# Substitutions in a nanobody directed at a NifU family protein

The site considered here, on a NifU family protein from Actinomycetota, poses a mixed chemical problem. Its helices and an adjoining loop present phenylalanine, methionine, leucine and isoleucine side chains beside an aspartate and exposed backbone. A binder must cover the nonpolar surface without leaving the polar groups stripped of water and short of partners.

The target sequence, which may be one domain of the protein, is: MSGRRQPDIESVVSALHPFSSGLEADGYTLQVGLADGEGLCVEIVAGPEACEDCLIPKEMFTQMIVSTLDSKGLAFERVTLVYPNDRN

The starting binder, a nanobody (VHH) of 125 residues, is: QVQLVESGGGSVQAGGSLRLSCAASGNTSSIFEMGWFRQGPGKEREGVASILIRYDFTYYTDSVKGRFTISQDNAKNTIYLQMNSLKPEDTAMYFCAGGIRRGGDPLSQESYDYWGRGTQVTVSS

Computed backbone of the complex, before any changes:
């Protein structure tokens, strides 16, 4: 992953676009950021009209994200998915 | 309420191909996932392939990976199963299923709420 081979945020956003589109229908926004140690952080942010019962379980959605990124050559060593209620 | 109608079944020689279609009608906006199940002679019904409609994400049982492809046409409220390199053990009644719940196993029949009547696929050696 050194040099120019590190995935950029724009490529990740494009690859996850079907997921962000699906989430927006339920009132959620998908945000991505790079983390220390070649990790990816994916945060799901609830909007004012978010459907509380509409989120896929975190483990399942994490595997969907990892699988999608792997299939497009955008693999990360670590992917962390953060849901709106994780602080509880 | 959702109705599911399968088509495209038939008889084919081993190594051949078939394409199944499942048209959904009714309150289809409530559908989170759709899938194909099959029941062969003397066997329990098993999941074959499924798709999370809103996320365009697919699952396959191991025995069909690389041979079968599930896809969707949202404009027609239709999913497809392209079956290539068919084997006699693929012989089964194939059922279309639709589910409204999130987070169940996409290849488990317990995750699905609506079922079609099925279409027969027969693969001769």
């Amino acid at each position: 992953m050194s040099g120019r081979r590190q995935p950029d945020i724009e490529s990740v956003v494009s690859a996850l676009h079907p997921f962000s589109s699906g989430l927006e229908a339920d009132g959620y926004t998908l945000q991505v950021g790079l983390a220390d140690g070649e990790g990816l952080c994916v945060e799901i942010v609830a909007g004012p009209e978010a459907c509380e019962d509409c989120l896929i379980p975190k483990e399942m959605f994490t595997q969907m994200i990892v699988s999608t990124l792997d299939s497009k050559g955008l693999a990360f060593e670590r992917v962390t998915l953060v849901y709106p209620n994780d602080r509880n | 309420q959702v109705q599911l109608v399968e088509s495209g079944g038939g008889s084919v020689q081993a190594g051949g191909s078939l394409r199944l279609s499942c048209a959904a009608s009714g309150n289809t906006s409530s559908i989170f996932e759709m899938g194909w199940f099959r029941q062969g002679p003397g066997k329990e019904r098993e999941g074959v392939a499924s798709i999370l409609i809103r996320y365009d994400f697919t699952y396959y049982t191991d025995s069909v990976k690389g041979r079968f492809t599930i896809s969707q046409d949202n404009a027609k409220n239709t999913i497809y199963l392209q079956m290539n390199s068919l084997k006699p053990e693929d012989t089964a009644m194939y059922f279309c299923a639709g589910g409204i719940r999130r987070g169940g196993d996409p290849l488990s029949q317990e995750s699905y709420d609506y079922w079609g009547r099925g279409t027969q696929v027969t693969v001769s050696s």

All structures and binding effects described here are computed rather than measured. Residues are numbered sequentially along each chain, not by an antibody scheme. Each trial makes a substitution in the reference, meaning the best design so far, and is compared with it. The nanobody's three binding loops are called CDR1, CDR2 and CDR3.

## Trial 1: F57Q

Binder F57, in CDR2, rests against target F19, M64 and S67. With glutamine in its place, predicted binding is greatly weakened relative to the reference. The variant cannot be placed on the target with confidence, so its contacts are unknown. A flexible, polar amide is probably a poor replacement for a ring lying against phenylalanine and methionine, and F57 is kept.

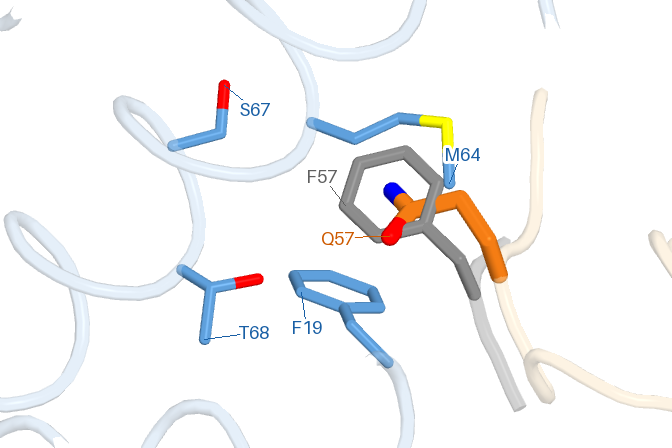
F57Q is shown with the old side chain in gray, the new one in orange and target F19, M64, S67 and T68 in blue. Each close-up shows one of several predicted models, with close polar atoms joined by dashes; the text counts only contacts that most of the models share.

## Trial 2: F32A

F32A reduces to a methyl group the CDR1 side chain that touches target I56. The computed verdict is strongly detrimental, and no reliable binding arrangement emerges. Alanine presumably cannot reach I56, which suggests that even a ring with a single partner can matter to the whole interface. The reference stands.

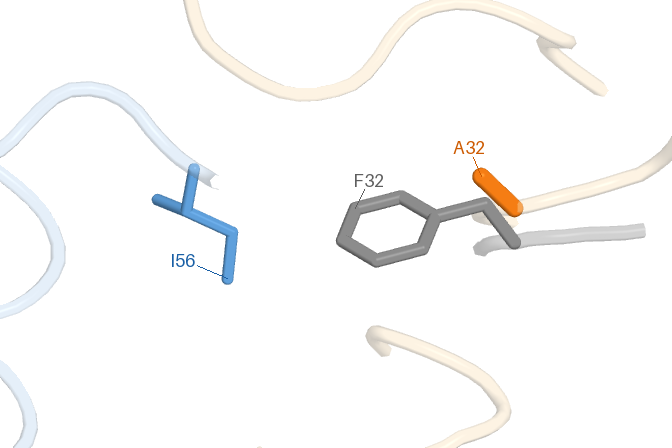
F32A is shown beside target I56.

## Trial 3: Y55N

Binder Y55, in CDR2, lies across target F19, G22, L23, I56 and M64. If the binder acquires Y55N, the complex is expected to be far less stable. The variant's position on the target is uncertain, but asparagine is likely too short and too polar to span this largely nonpolar patch. Y55 stays.

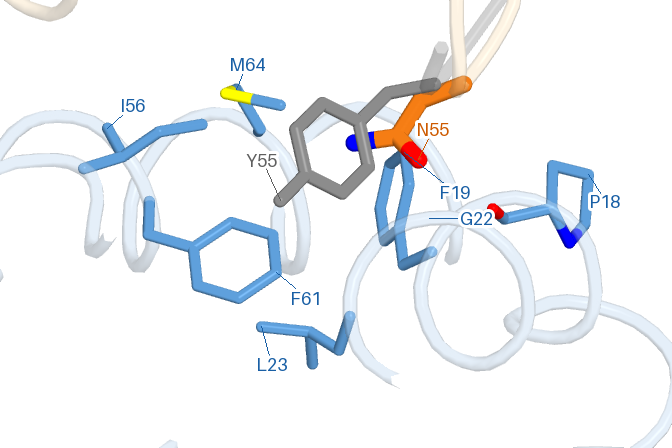
The Y55N variant is laid onto the earlier design's pose, among target P18, F19, G22, L23, I56, F61 and M64.

## Trial 4: I53V

I53V removes one carbon from a CDR2 residue that has no lasting contact with the target. The modelled interaction gains strength over the reference. V53 makes no steady contact either, but target I56 changes partners, losing binder Y55 and gaining binder R102. The smaller side chain may let the loops settle differently, although that is an inference. I53V is carried forward as the new reference.

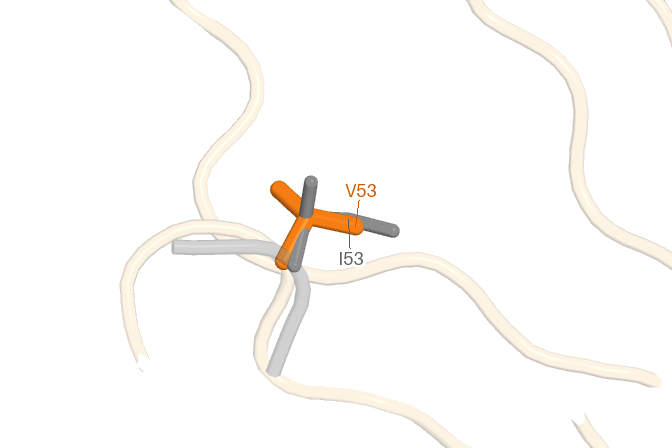
I53V is shown with no target residue near enough to draw.

## Trial 5: R102N

Binder R102, in CDR3, forms a salt bridge with target D26, hydrogen-bonds to the backbone of C54 and leans on C54 and I56. With R102N, predicted binding is much weaker than in the reference. Asparagine keeps the backbone hydrogen bond but loses the salt bridge and the packing, while binder Y55 returns to target I56. The hydrogen bond alone thus seems insufficient, though the trial cannot separate arginine's charge from its reach. R102 is retained.

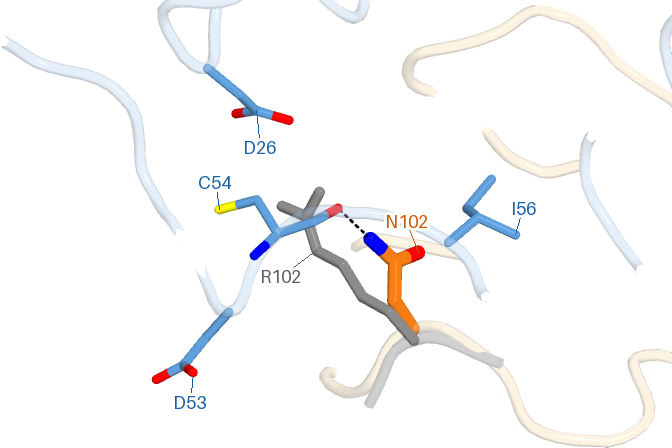
R102N is shown with target D26, D53, C54 and I56.

## Trial 6: F32K

F32K puts lysine in place of the CDR1 ring that meets target I56. The prediction finds this highly detrimental and yields no trustworthy placement of the binder. Lysine has the length that alanine lacks, but a flexible chain ending in a charge probably covers isoleucine poorly. The substitution is discarded.

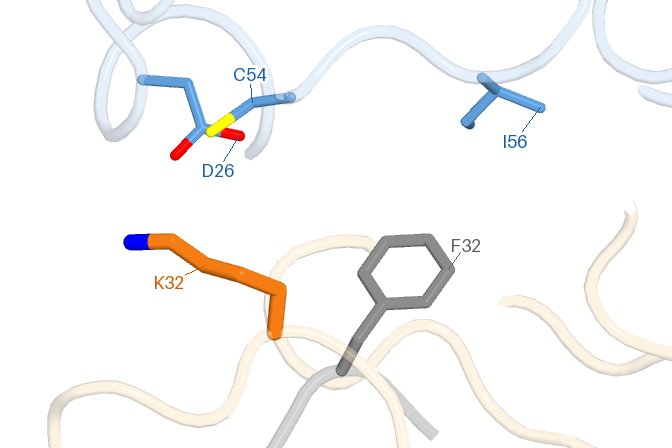
F32K is shown with target D26, C54 and I56.

## Trial 7: F57W

F57W enlarges the CDR2 ring that sits on target F19, M64 and S67. With tryptophan there, the complex is predicted to be much less stable, and its geometry is too uncertain to assign contacts. Aromatic character is apparently not enough, perhaps because the fused rings exceed the available space. The reference keeps F57.

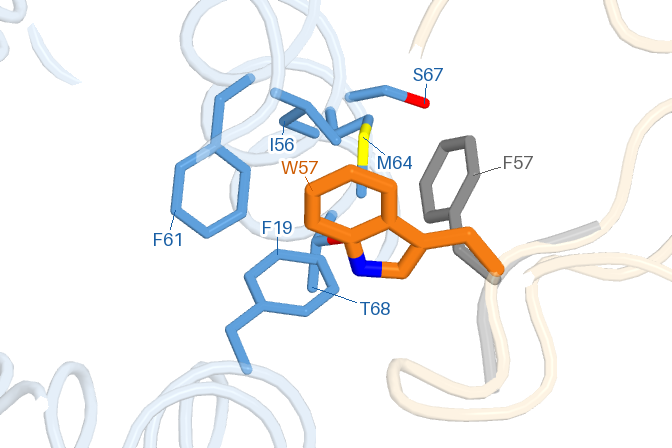
The F57W variant is laid onto the earlier design's pose, near target F19, I56, F61, M64, S67 and T68.

## Trial 8: R54H

Binder R54, in CDR2, runs along target G22 and A25 and, like R102, forms a salt bridge with target D26. The computed interaction of the R54H variant loses a great deal of strength against the reference. No dependable bound structure results. Histidine is shorter and mostly uncharged at neutral pH, so it probably reproduces neither the ion pair nor the contact along the helix. R54 remains.

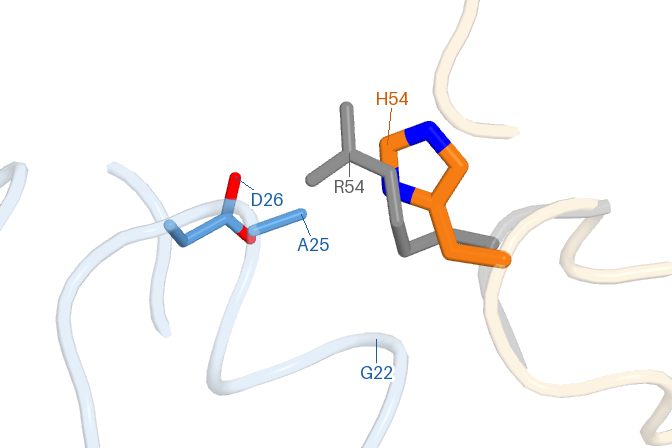
R54H is shown with target G22, A25 and D26.

## Trial 9: F57Y

F57Y adds a hydroxyl to the binder ring that contacts target F19, M64 and S67. Predicted binding improves relative to the reference. Y57 still lies against F19 and M64 and now forms a hydrogen bond with S67. Tyrosine plausibly preserves the fit of a six-membered ring while offering a polar group to the edge of the patch. The reference becomes I53V+F57Y.

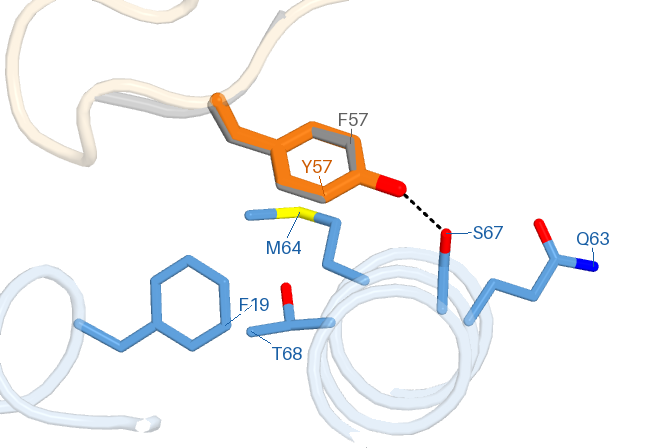
F57Y is shown with target F19, Q63, M64, S67 and T68.

## Trial 10: I100V

I100V shortens a CDR3 residue that does not consistently touch the target. The computed effect is inconsequential. Valine likewise finds no steady partner, so the missing carbon seems to matter little to the interface. The reference retains I100.

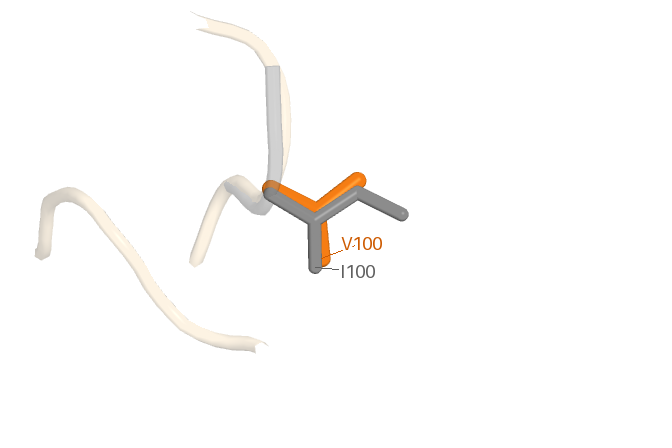
I100V is shown with no target residue close enough to appear.

## Trial 11: R101S

Binder R101, in CDR3, has no persistent contact with the target. Assuming the binder acquires R101S, the complex is expected to be about as stable as before. S101 does not engage the target either. Elsewhere, binder Y57 loses its hydrogen bond to target S67 and binder R102 its contact with target I56, which suggests that neither interaction is decisive. The substitution is not carried forward.

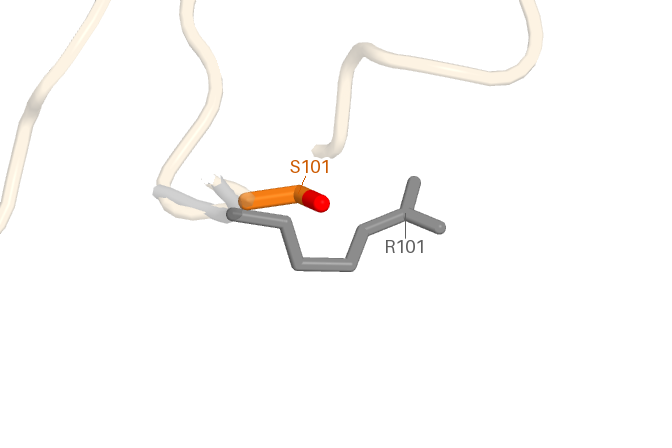
R101S is shown with no target residue within drawing distance.

## Trial 12: F32M

F32M exchanges the CDR1 ring beside target I56 for a flexible nonpolar chain. The modelled interaction is far weaker than that of the reference. M32 has no steady hold on the target, and binder R54 and R102 lose their contacts with target A25 and I56, respectively. Hydrophobicity alone appears inadequate here, and the rigid ring may also help to position neighbouring loops. F32 is kept.

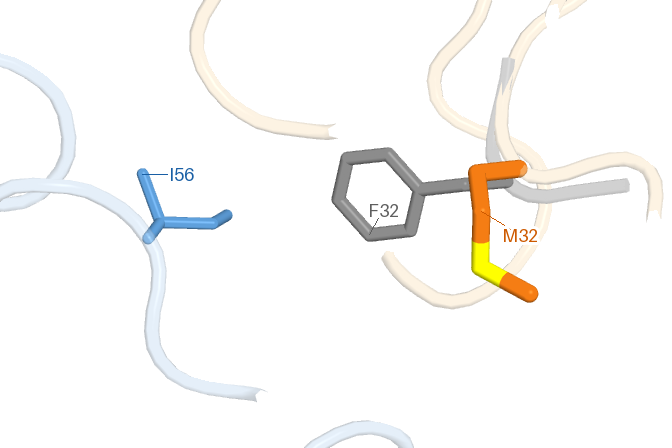
F32M is shown beside target I56.

## Trial 13: F32L

F32L replaces the same ring, a partner of target I56, with a branched aliphatic group. Predicted binding is weakened relative to the reference, though less severely than with the earlier substitutions at this position. L32 makes no lasting contact. Binder R54 leaves target G22 and A25, binder Y55 leaves target M64, and binder Y59 comes to rest on target M60. Leucine may supply some of the ring's bulk while seating the binder differently. The reference is unchanged.

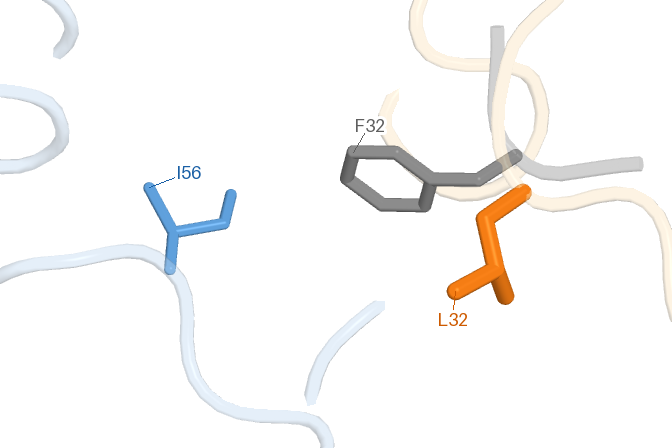
F32L is shown beside target I56.

## Trial 14: T58A

T58A removes the hydroxyl and the branching from a CDR2 residue with no regular target contact. The computed verdict is beneficial. A58 has no such contact either, so the contacts do not explain the gain, although an effect on loop conformation is possible. The reference becomes I53V+F57Y+T58A.

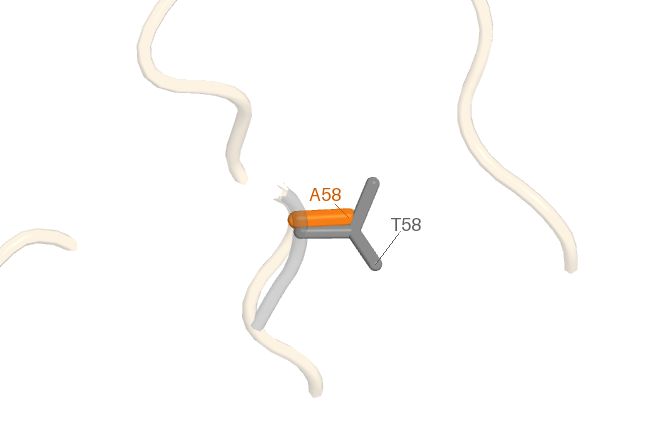
T58A is shown with no target residue near enough to include.

## Trial 15: Y59D

Binder Y59, in CDR2, only grazes target M60 and M64. If it becomes aspartate, the complex is predicted to be less stable. D59 has no steady partner, and binder Y55 loses a contact with target F61 that it makes in the current reference. The ring may shelter the rim of the nonpolar patch, or a carboxylate may be unfavorable near the methionines. Y59 stays.

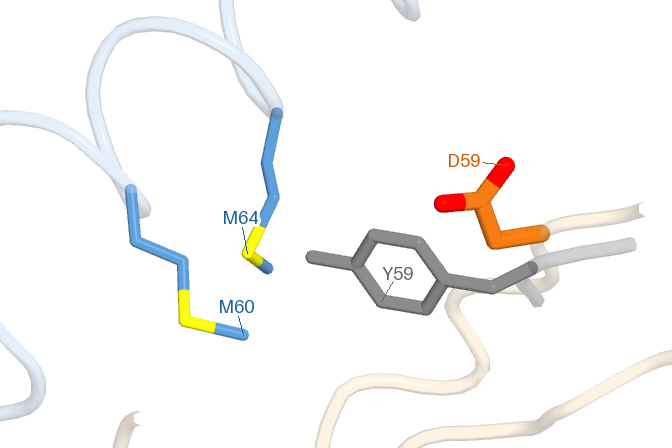
Y59D is shown with target M60 and M64.

## Trial 16: Y57F

Y57F restores the starting residue at binder position 57. In the current reference, Y57 contacts target F19 and M64 but no longer shows the hydrogen bond to S67. The variant's modelled interaction keeps roughly the strength of the reference. F57 touches F19, M64 and S67, which suggests that the shared ring does most of the work and that the hydroxyl's earlier advantage depends on context. The reference keeps Y57.

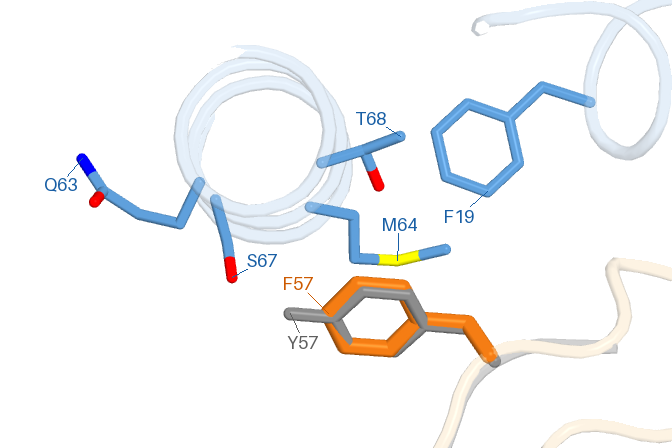
Y57F is shown with target F19, Q63, M64, S67 and T68.

## Trial 17: Y57L

Y57L substitutes an aliphatic side chain for the CDR2 ring on target F19 and M64. Predicted binding falls far below that of the reference, and the binder has no well-defined position on the target. Leucine is nonpolar but probably lacks the flat face and reach that phenylalanine and tyrosine share. The substitution is not adopted.

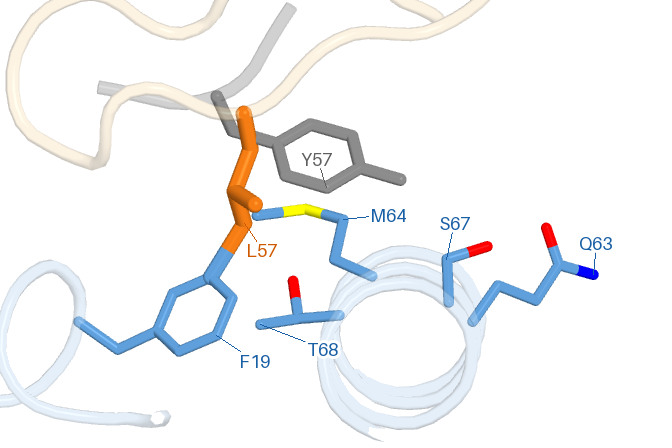
Y57L is shown with target F19, Q63, M64, S67 and T68.

## I53V+F57Y+T58A and the demands of the site

The best design overall is I53V+F57Y+T58A. It is predicted to bind far better than the starting nanobody, and its interface is modelled with confidence.

Its sequence is: QVQLVESGGGSVQAGGSLRLSCAASGNTSSIFEMGWFRQGPGKEREGVASILVRYDYAYYTDSVKGRFTISQDNAKNTIYLQMNSLKPEDTAMYFCAGGIRRGGDPLSQESYDYWGRGTQVTVSS

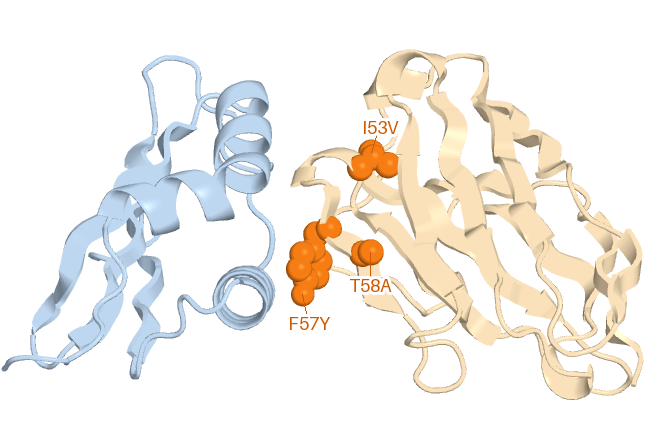
The whole final complex is shown with the target in pale blue, the binder in pale orange and the side chains of I53V+F57Y+T58A as orange spheres.

The predictions favor a binder that covers the target's nonpolar surface with aromatic rings of suitable size. Phenylalanine at binder position 32 meets target I56, and none of the replacements tried matches it. Tyrosine at 55 spans target F19, G22, L23, F61 and M64, while tyrosine or phenylalanine at 57 lies on F19 and M64. Binder L52 and P106 add contacts with target M64 and M60, respectively, but their importance is untested.

On the polar side, the predictions favor arginine at binder positions 54 and 102, where a long cationic side chain can pair with target D26 and also lie against nearby residues. Each of these preferences, like that for Y55, rests on a single replacement. The smaller V53 and A58 are favored without steady contacts of their own, so positions next to the contacting residues of CDR2 deserve attention, whereas the substitutions at 100 and 101 in CDR3 make little computed difference.

The changes to avoid, according to these predictions, are replacing the contacting rings with small, polar or aliphatic side chains, enlarging position 57 to tryptophan, placing aspartate at 59, and exchanging either arginine partner of target D26 for a shorter, neutral residue.